Tuning a nanobody against the ribonuclease P protein of Phycisphaerales

A tyrosine on a target helix was the landmark of this site, an aromatic ring in a neighborhood full of lysines and arginines. The target was the protein component of ribonuclease P from Phycisphaerales (the sequence may cover just one domain), and the binder was a 125-residue nanobody. All structures and outcomes here were computed rather than measured, so even the most believable effect on binding remains a prediction.

Target sequence: MKRYRFTSAQRLHGKTDFSAVYKQGKRWYGGPLVVVAVPNDLTFNRLGLSVSRKVGNAVKRHRIKRLLRESFRLSQCEHPIGYDIIIIVRPHDLLAQVEYQTILLKSLSKLHAKWGQVNLDSVTESCPEG

Starting nanobody: QVQLVESGGGSVQAGGSLRLSCAASGRTFSDFNMAWFRQAPGKERENVAVILWDGSRTYYAESVKGRFTISRDNAKNTVYLQMNSLKPEDTAVYYCAADEFGTEYYDLAEIYGYWGQGTQVTVSS

Structure prediction before any mutation:
């Protein structure tokens, strides 16, 4: 029952975690999302979200956060592993969950290549069976 | 693709005032949150003040609250720091910084993608 979970351990917490990613991370501009990633020493990825008031009202911001967390959770078997990740949301019209998921996957693939890591094709078999 | 140039620094006696300016050129100024940071000798760079892209909110370090005022003039592509009741502890190089995306940790220097070269402020007792 742990397949597709998004636990507290998979979240960036507080200013210190965010500062480390901003300081050392590489960025990818994926349209409405700017994805920042830095390698970590873990066997899993961690996620932080940055959604400013510029993006919209509180209702829109909360909905986007939920859709992005869902996109991360549902696609985690396809991610390159061992990254701390911040998704910075630019102003845009709301997208469907699958559209955010597609942008996230492409962005992580590009960032993995920028870090000089193994190609994503070599890690597609690592997802545990549910 | 954004250049920031600070001016208005100098020497002043304690209790005096200075007004710093930061002129921005390049991309549209109204897209950016703007901030002032300062760095005293032997200390880490610290946030002084922040003003959001639309001017709707300002934030201040506790050490300057009530004495400093950040403002922006989008028609002149300029951000200002009015510094009143200056103390010797305010002596530092002051830096203007810009951030396009407006994140929640506005006092983190690491968020700001564009920086000026700095202007020296010296407050003698």

Positions are counted straight along each chain, with no antibody numbering scheme. At the start, CDR3 made most of the contacts. Its residues Y105, D107, L108, E110 and I111 lay along the target helix carrying K15, F18, S19, Y22 and K23, while F101 and T103 reached the target's strands. Binder D31 in CDR1, along with W53 and R57 in CDR2, met target R53 and K54. Each variant was a single swap made on the running best and compared with it.

1. L to I at position 108, in CDR3, left the ranking essentially unchanged. The leucine had rested against target K15 and S19, and the isoleucine kept both and also reached Y22. Elsewhere, binder W53 met target R53, binder D54 formed a salt bridge with the same arginine, and binder E110 gained a backbone hydrogen bond to target R27. The two isomers seemed to cover this part of the helix equally well, and the added contacts brought no net benefit. Leucine stayed.

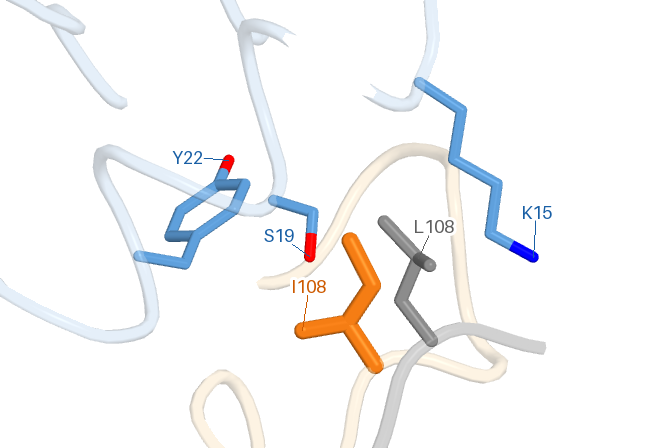
L to I at binder position 108, with the old side chain in gray, the new one in orange and target K15, S19 and Y22 in blue. Throughout, dashed lines are the polar contacts of just the one model drawn; only those that persist from model to model count as bonds in the text.

2. With I to A at position 111, also in CDR3, the modelled interaction was neither stronger nor weaker. Alanine still touched target Y22, as isoleucine had. Binder T103 shifted from target S50 to Y22, and binder E104 picked up a backbone hydrogen bond to S50. Either the bulk of the isoleucine contributed little or the rearrangement made up for its loss. The starting design remained the running best.

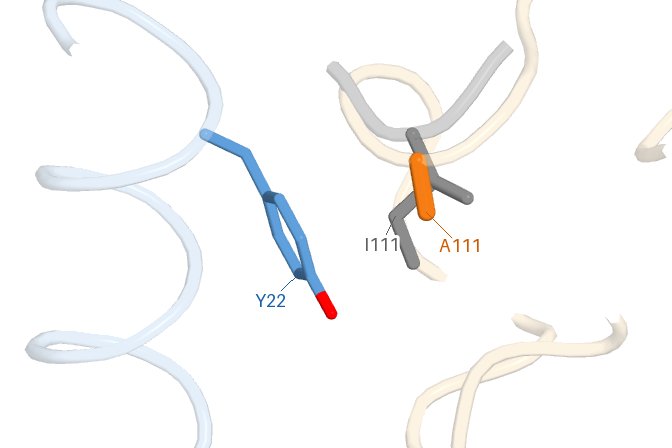
I to A at binder position 111, beside target Y22.

3. R to V at position 57, in CDR2, was predicted to bind worse. The arginine had lain against target R53, putting two positive charges close together, whereas valine made no lasting contact with the target. Removing a like charge can look like an easy gain, but arginines can stack through their flat guanidinium groups and touch along their long chains. That contact was probably worth more than the repulsion cost, and R57 was retained.

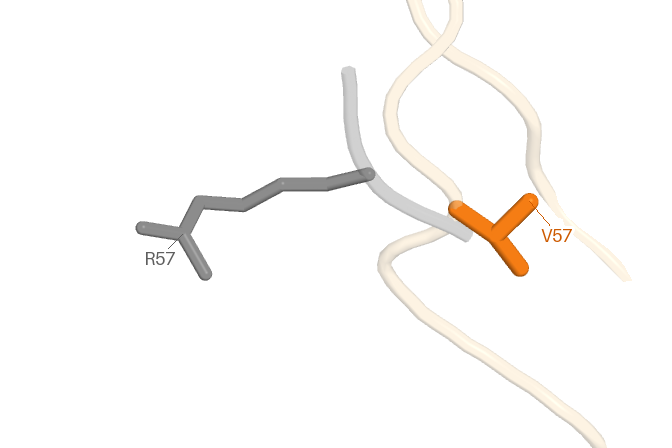
R to V at binder position 57, with the old binder laid onto the new pose and no target residue near enough to be drawn.

4. The modelled interface deteriorated with Y to D at position 105, in CDR3. The tyrosine had covered target G14, K15 and F18, while the aspartate contacted Y22 and hydrogen-bonded to it. Binder E104 gained hydrogen bonds to target S50 and the V51 backbone and came to rest against V51, and binder T103 lost S50. The new bonds may not have repaid the loss of the ring's contacts and the cost of drawing a carboxylate partly out of water. The swap was dropped.

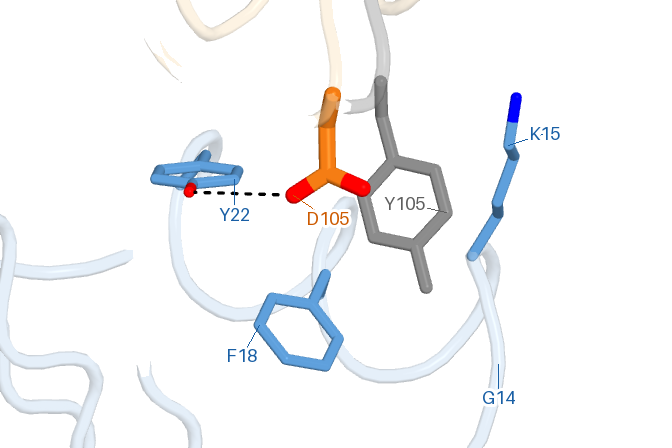
Y to D at binder position 105, with target G14, K15, F18 and Y22.

5. Y to K at position 105 ranked worse than the running best. The tyrosine's contacts with target G14, K15 and F18 gave way to a model too uncertain to say where the lysine sat. A positive charge next to target K15 would plausibly be unwelcome, though there were no reliable contacts to confirm it. The running best did not change.

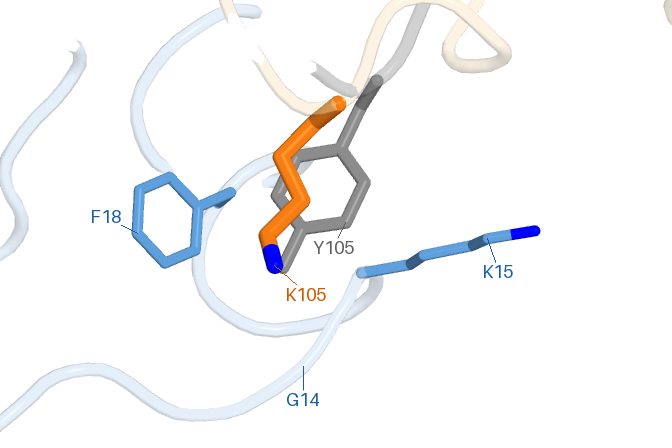
Y to K at binder position 105, with target G14, K15 and F18.

6. Y to Q at position 105 was predicted to bind far better. Glutamine gave up target G14 and K15, kept F18, and both lay against Y22 and hydrogen-bonded to it. Binder T103 moved from target S50 to Y22, binder E104 made a backbone hydrogen bond to S50, and binder W53 reached target R53. The T103 and E104 shifts had appeared in variant 2 without benefit, and aspartate had also bonded to Y22, so neither feature alone accounted for the gain. More likely, glutamine suited the spot because it was uncharged, long enough to touch both aromatic rings and still able to hydrogen-bond. This variant became the running best.

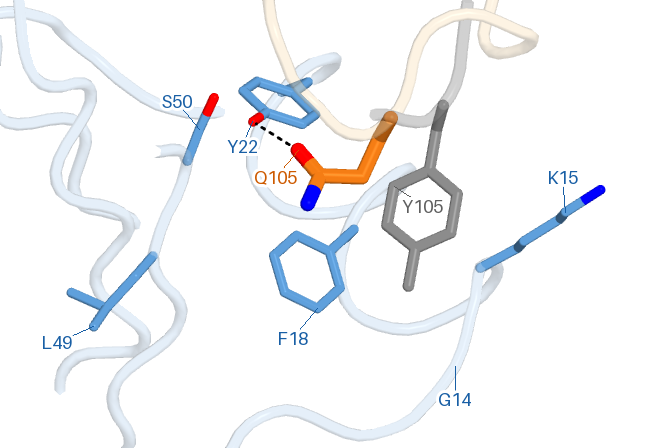
Y to Q at binder position 105, with target G14, K15, F18, Y22, L49 and S50.

7. E to T at position 110, in CDR3, was computed to be unfavorable. Glutamate had hydrogen-bonded to target S19 and stretched across Y22 and K23. Threonine preserved the bond and the K23 contact but no longer reached Y22. The shorter reach may have been the problem, as may the loss of a negative charge beside the target's lysine. E110 stayed.

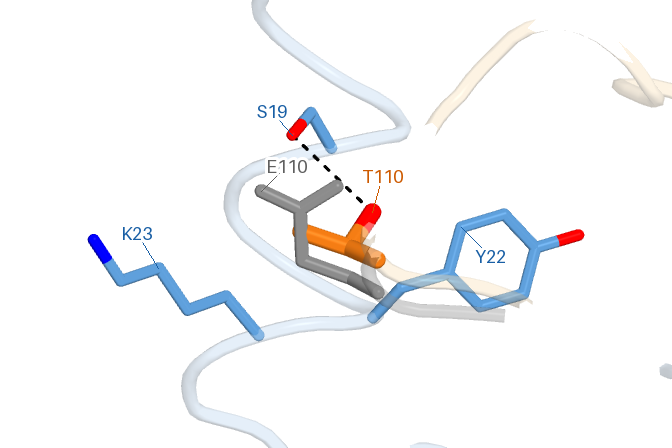
E to T at binder position 110, with target S19, Y22 and K23.

8. After F to K at position 101, in CDR3, the modelled interaction got much weaker. The phenylalanine had sat against target Y29, I88 and the side chain of R90, and with lysine the complex could not be placed reliably. A likely reason was that the swap brought a positive charge to a largely nonpolar patch bordered by arginines. Phenylalanine was kept.

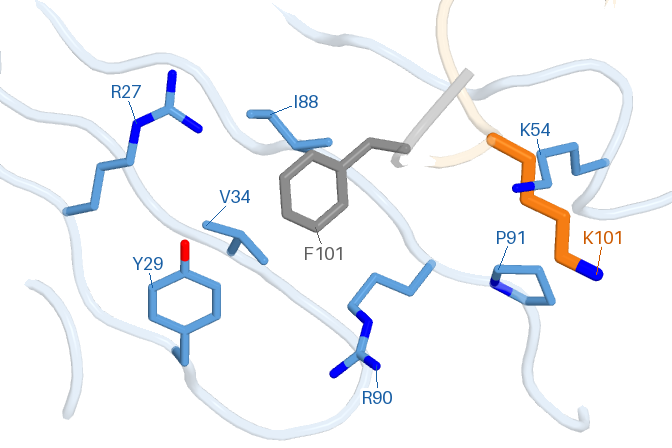
F to K at binder position 101, with the variant laid onto the earlier design's pose and target R27, Y29, V34, K54, I88, R90 and P91 drawn.

9. G to N at position 102, in CDR3, improved the modelled interface. Asparagine kept the backbone hydrogen bond that glycine had made to target S52 and added a side chain resting against target K54. Binder D31 gained a salt bridge to that lysine, while binder E100 lost its backbone hydrogen bond to it and binder F101 lost touch with target I88. The new arrangement around K54 may have outweighed those losses. Asparagine also tolerates some backbone conformations otherwise typical of glycine, which could have helped. This variant, carrying Q105 and N102, became the running best.

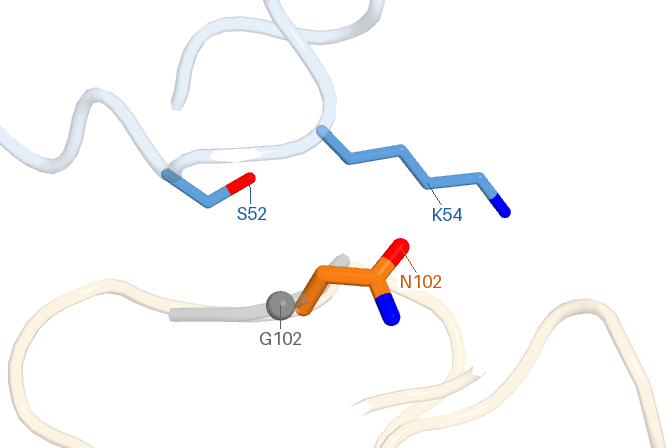
G to N at binder position 102, with target S52 and K54.

10. N to D at position 102 ranked far worse. Asparagine had bonded through its backbone to target S52 and touched K54, but the aspartate variant gave no dependable model of the complex. Charge alone would have suggested a good match with the lysine. Perhaps the spot needed an amide's hydrogen-bond donor or could not accommodate a carboxylate, but the contacts left that open. N102 remained.

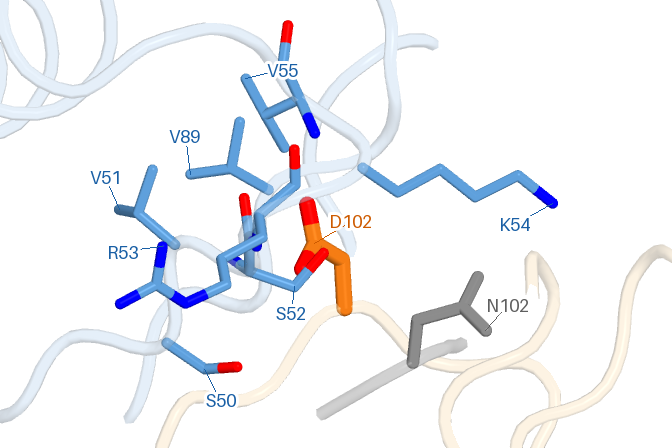
N to D at binder position 102, with the variant laid onto the earlier design's pose and target S50, V51, S52, R53, K54, V55 and V89 drawn.

11. T to A at position 103, in CDR3, was computed to be neutral. Threonine had leaned on target Y22, whereas alanine only grazed Y22 and S50, and binder N102 lost its contact with target K54. The threonine side chain apparently added little, and the result cast doubt on the K54 contact as the whole explanation for asparagine's advantage. The swap was not carried forward.

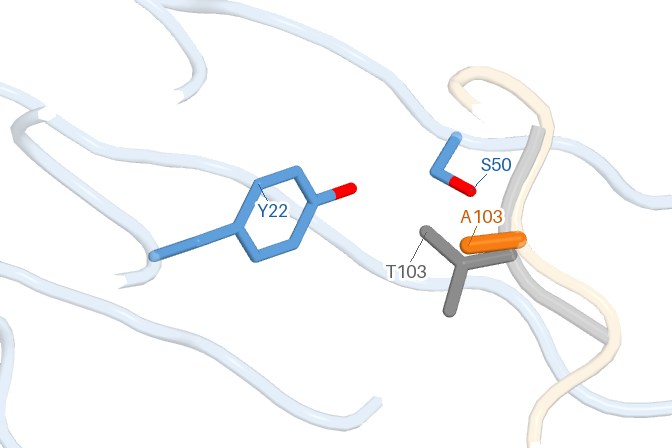
T to A at binder position 103, with target Y22 and S50.

12. F to M at position 101 was predicted to bind about as well as the running best. By this stage the phenylalanine lay against target Y29 and V34. Methionine kept V34, traded Y29 for I88 and R90, and was accompanied by a new hydrogen bond from binder N102 to target K54. A flexible nonpolar chain of similar size seemed able to stand in for the ring. With nothing gained, F101 stayed.

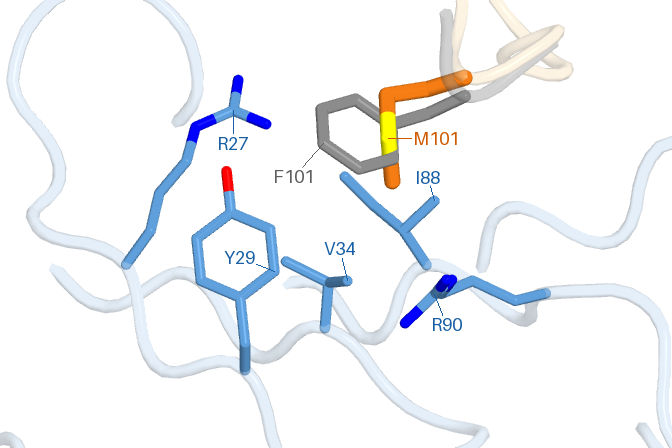
F to M at binder position 101, with target R27, Y29, V34, I88 and R90.

13. F to R at position 101 was computed to be strongly unfavorable. In place of the ring's contacts with target Y29 and V34, arginine only brushed Y29 and S52. Together with the lysine result, this suggested that length could not substitute for nonpolar character, especially with a positive charge brought near target R27 and R90. The variant was set aside.

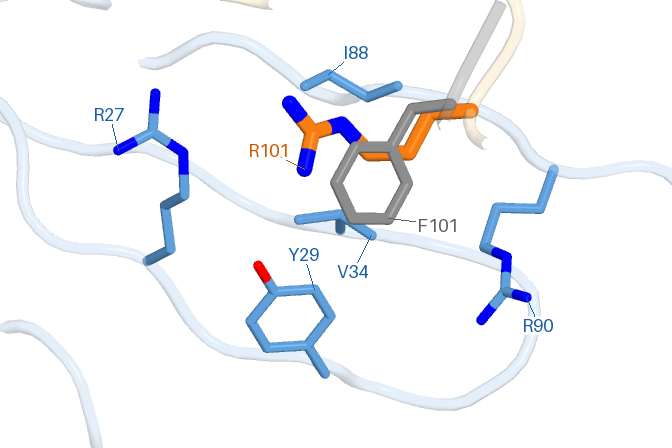
F to R at binder position 101, with target R27, Y29, V34, I88 and R90.

14. The ranking hardly moved with D to N at position 107, in CDR3. The aspartate had formed a salt bridge with target K15 in the starting design, but in the running best it made only glancing contact. Asparagine had no consistent partner on the target, and binder N102 again slipped off target K54. Removing the charge probably cost little because the salt bridge had already faded. D107 was left in place.

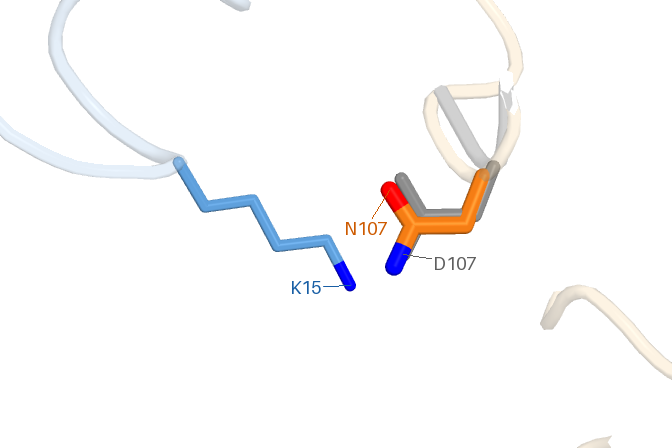
D to N at binder position 107, near target K15.

15. F to N at position 101 weakened the modelled interaction. Where phenylalanine had settled against target Y29 and V34, asparagine merely skimmed R27, Y29, V34, I88 and R90. It was presumably too small and polar to cover the patch. The penalty was milder than with lysine or arginine, consistent with positive charge being an additional liability. The running best stood.

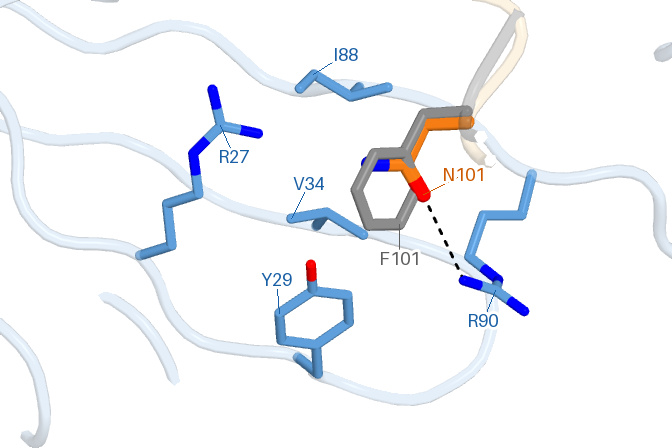
F to N at binder position 101, with target R27, Y29, V34, I88 and R90.

16. N to S at position 102 was predicted to bind much worse. Serine made the same backbone hydrogen bond to target S52 and the same contact with K54 as asparagine, so the contacts did not explain the drop. Being small and polar was evidently not enough here, and N102 was kept.

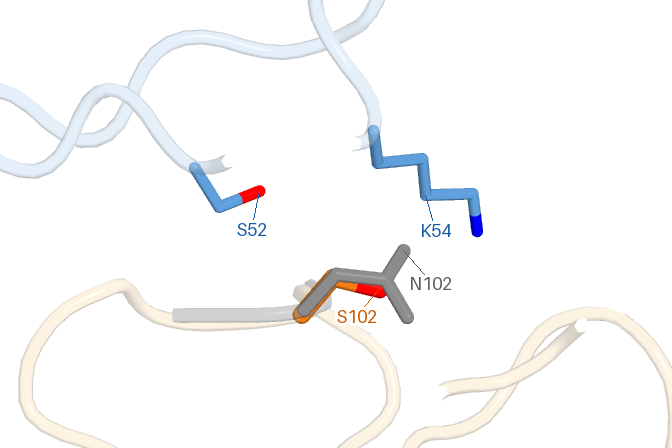
N to S at binder position 102, with target S52 and K54.

The best design overall was variant 9, which combined Y to Q at position 105 with G to N at position 102. It ranked far better than the starting nanobody, and its interface was predicted with confidence.

Final nanobody: QVQLVESGGGSVQAGGSLRLSCAASGRTFSDFNMAWFRQAPGKERENVAVILWDGSRTYYAESVKGRFTISRDNAKNTVYLQMNSLKPEDTAVYYCAADEFNTEQYDLAEIYGYWGQGTQVTVSS

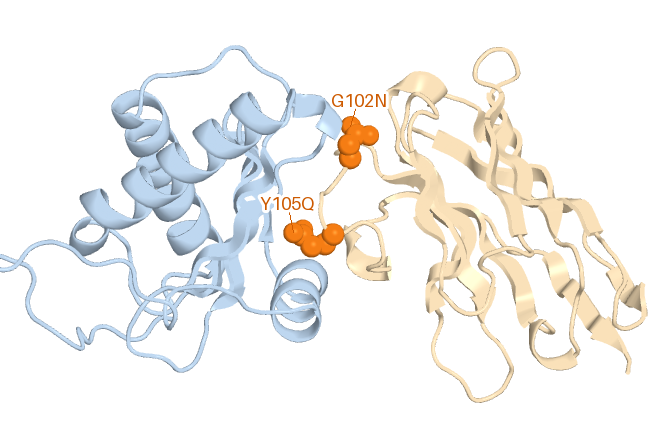
The whole final complex, with the target in pale blue, the binder in pale orange and the side chains that differ from the start as orange spheres.

For this target, the predictions favored a CDR3 gathered around Y22, with a neutral amide at binder position 105. In the final model, Q105 lay against target F18 and Y22 and hydrogen-bonded to both Y22 and the L49 backbone. They also favored a large nonpolar side chain at 101, phenylalanine or methionine, over the strand patch around target V34, and specifically asparagine at 102, beside target S52 and K54. Glutamate at 110 was preferred for spanning target S19, Y22 and K23, and arginine at 57 was worth keeping against target R53 despite the like charge.

Binder D31 and E104 formed salt bridges with target K54 and K65, respectively, and binder W53 lay against target R53 and K54, but none of the three was varied. Positions 103, 107, 108 and 111 each tolerated the one swap tried. The choices to avoid, on these predictions, were a positive or small polar residue at 101, aspartate or lysine at 105, aspartate or serine at 102, and shortening to valine at 57 or threonine at 110. Although the site was rich in positive charge, neither added aspartate helped, and the modelled gains both came from uncharged amides.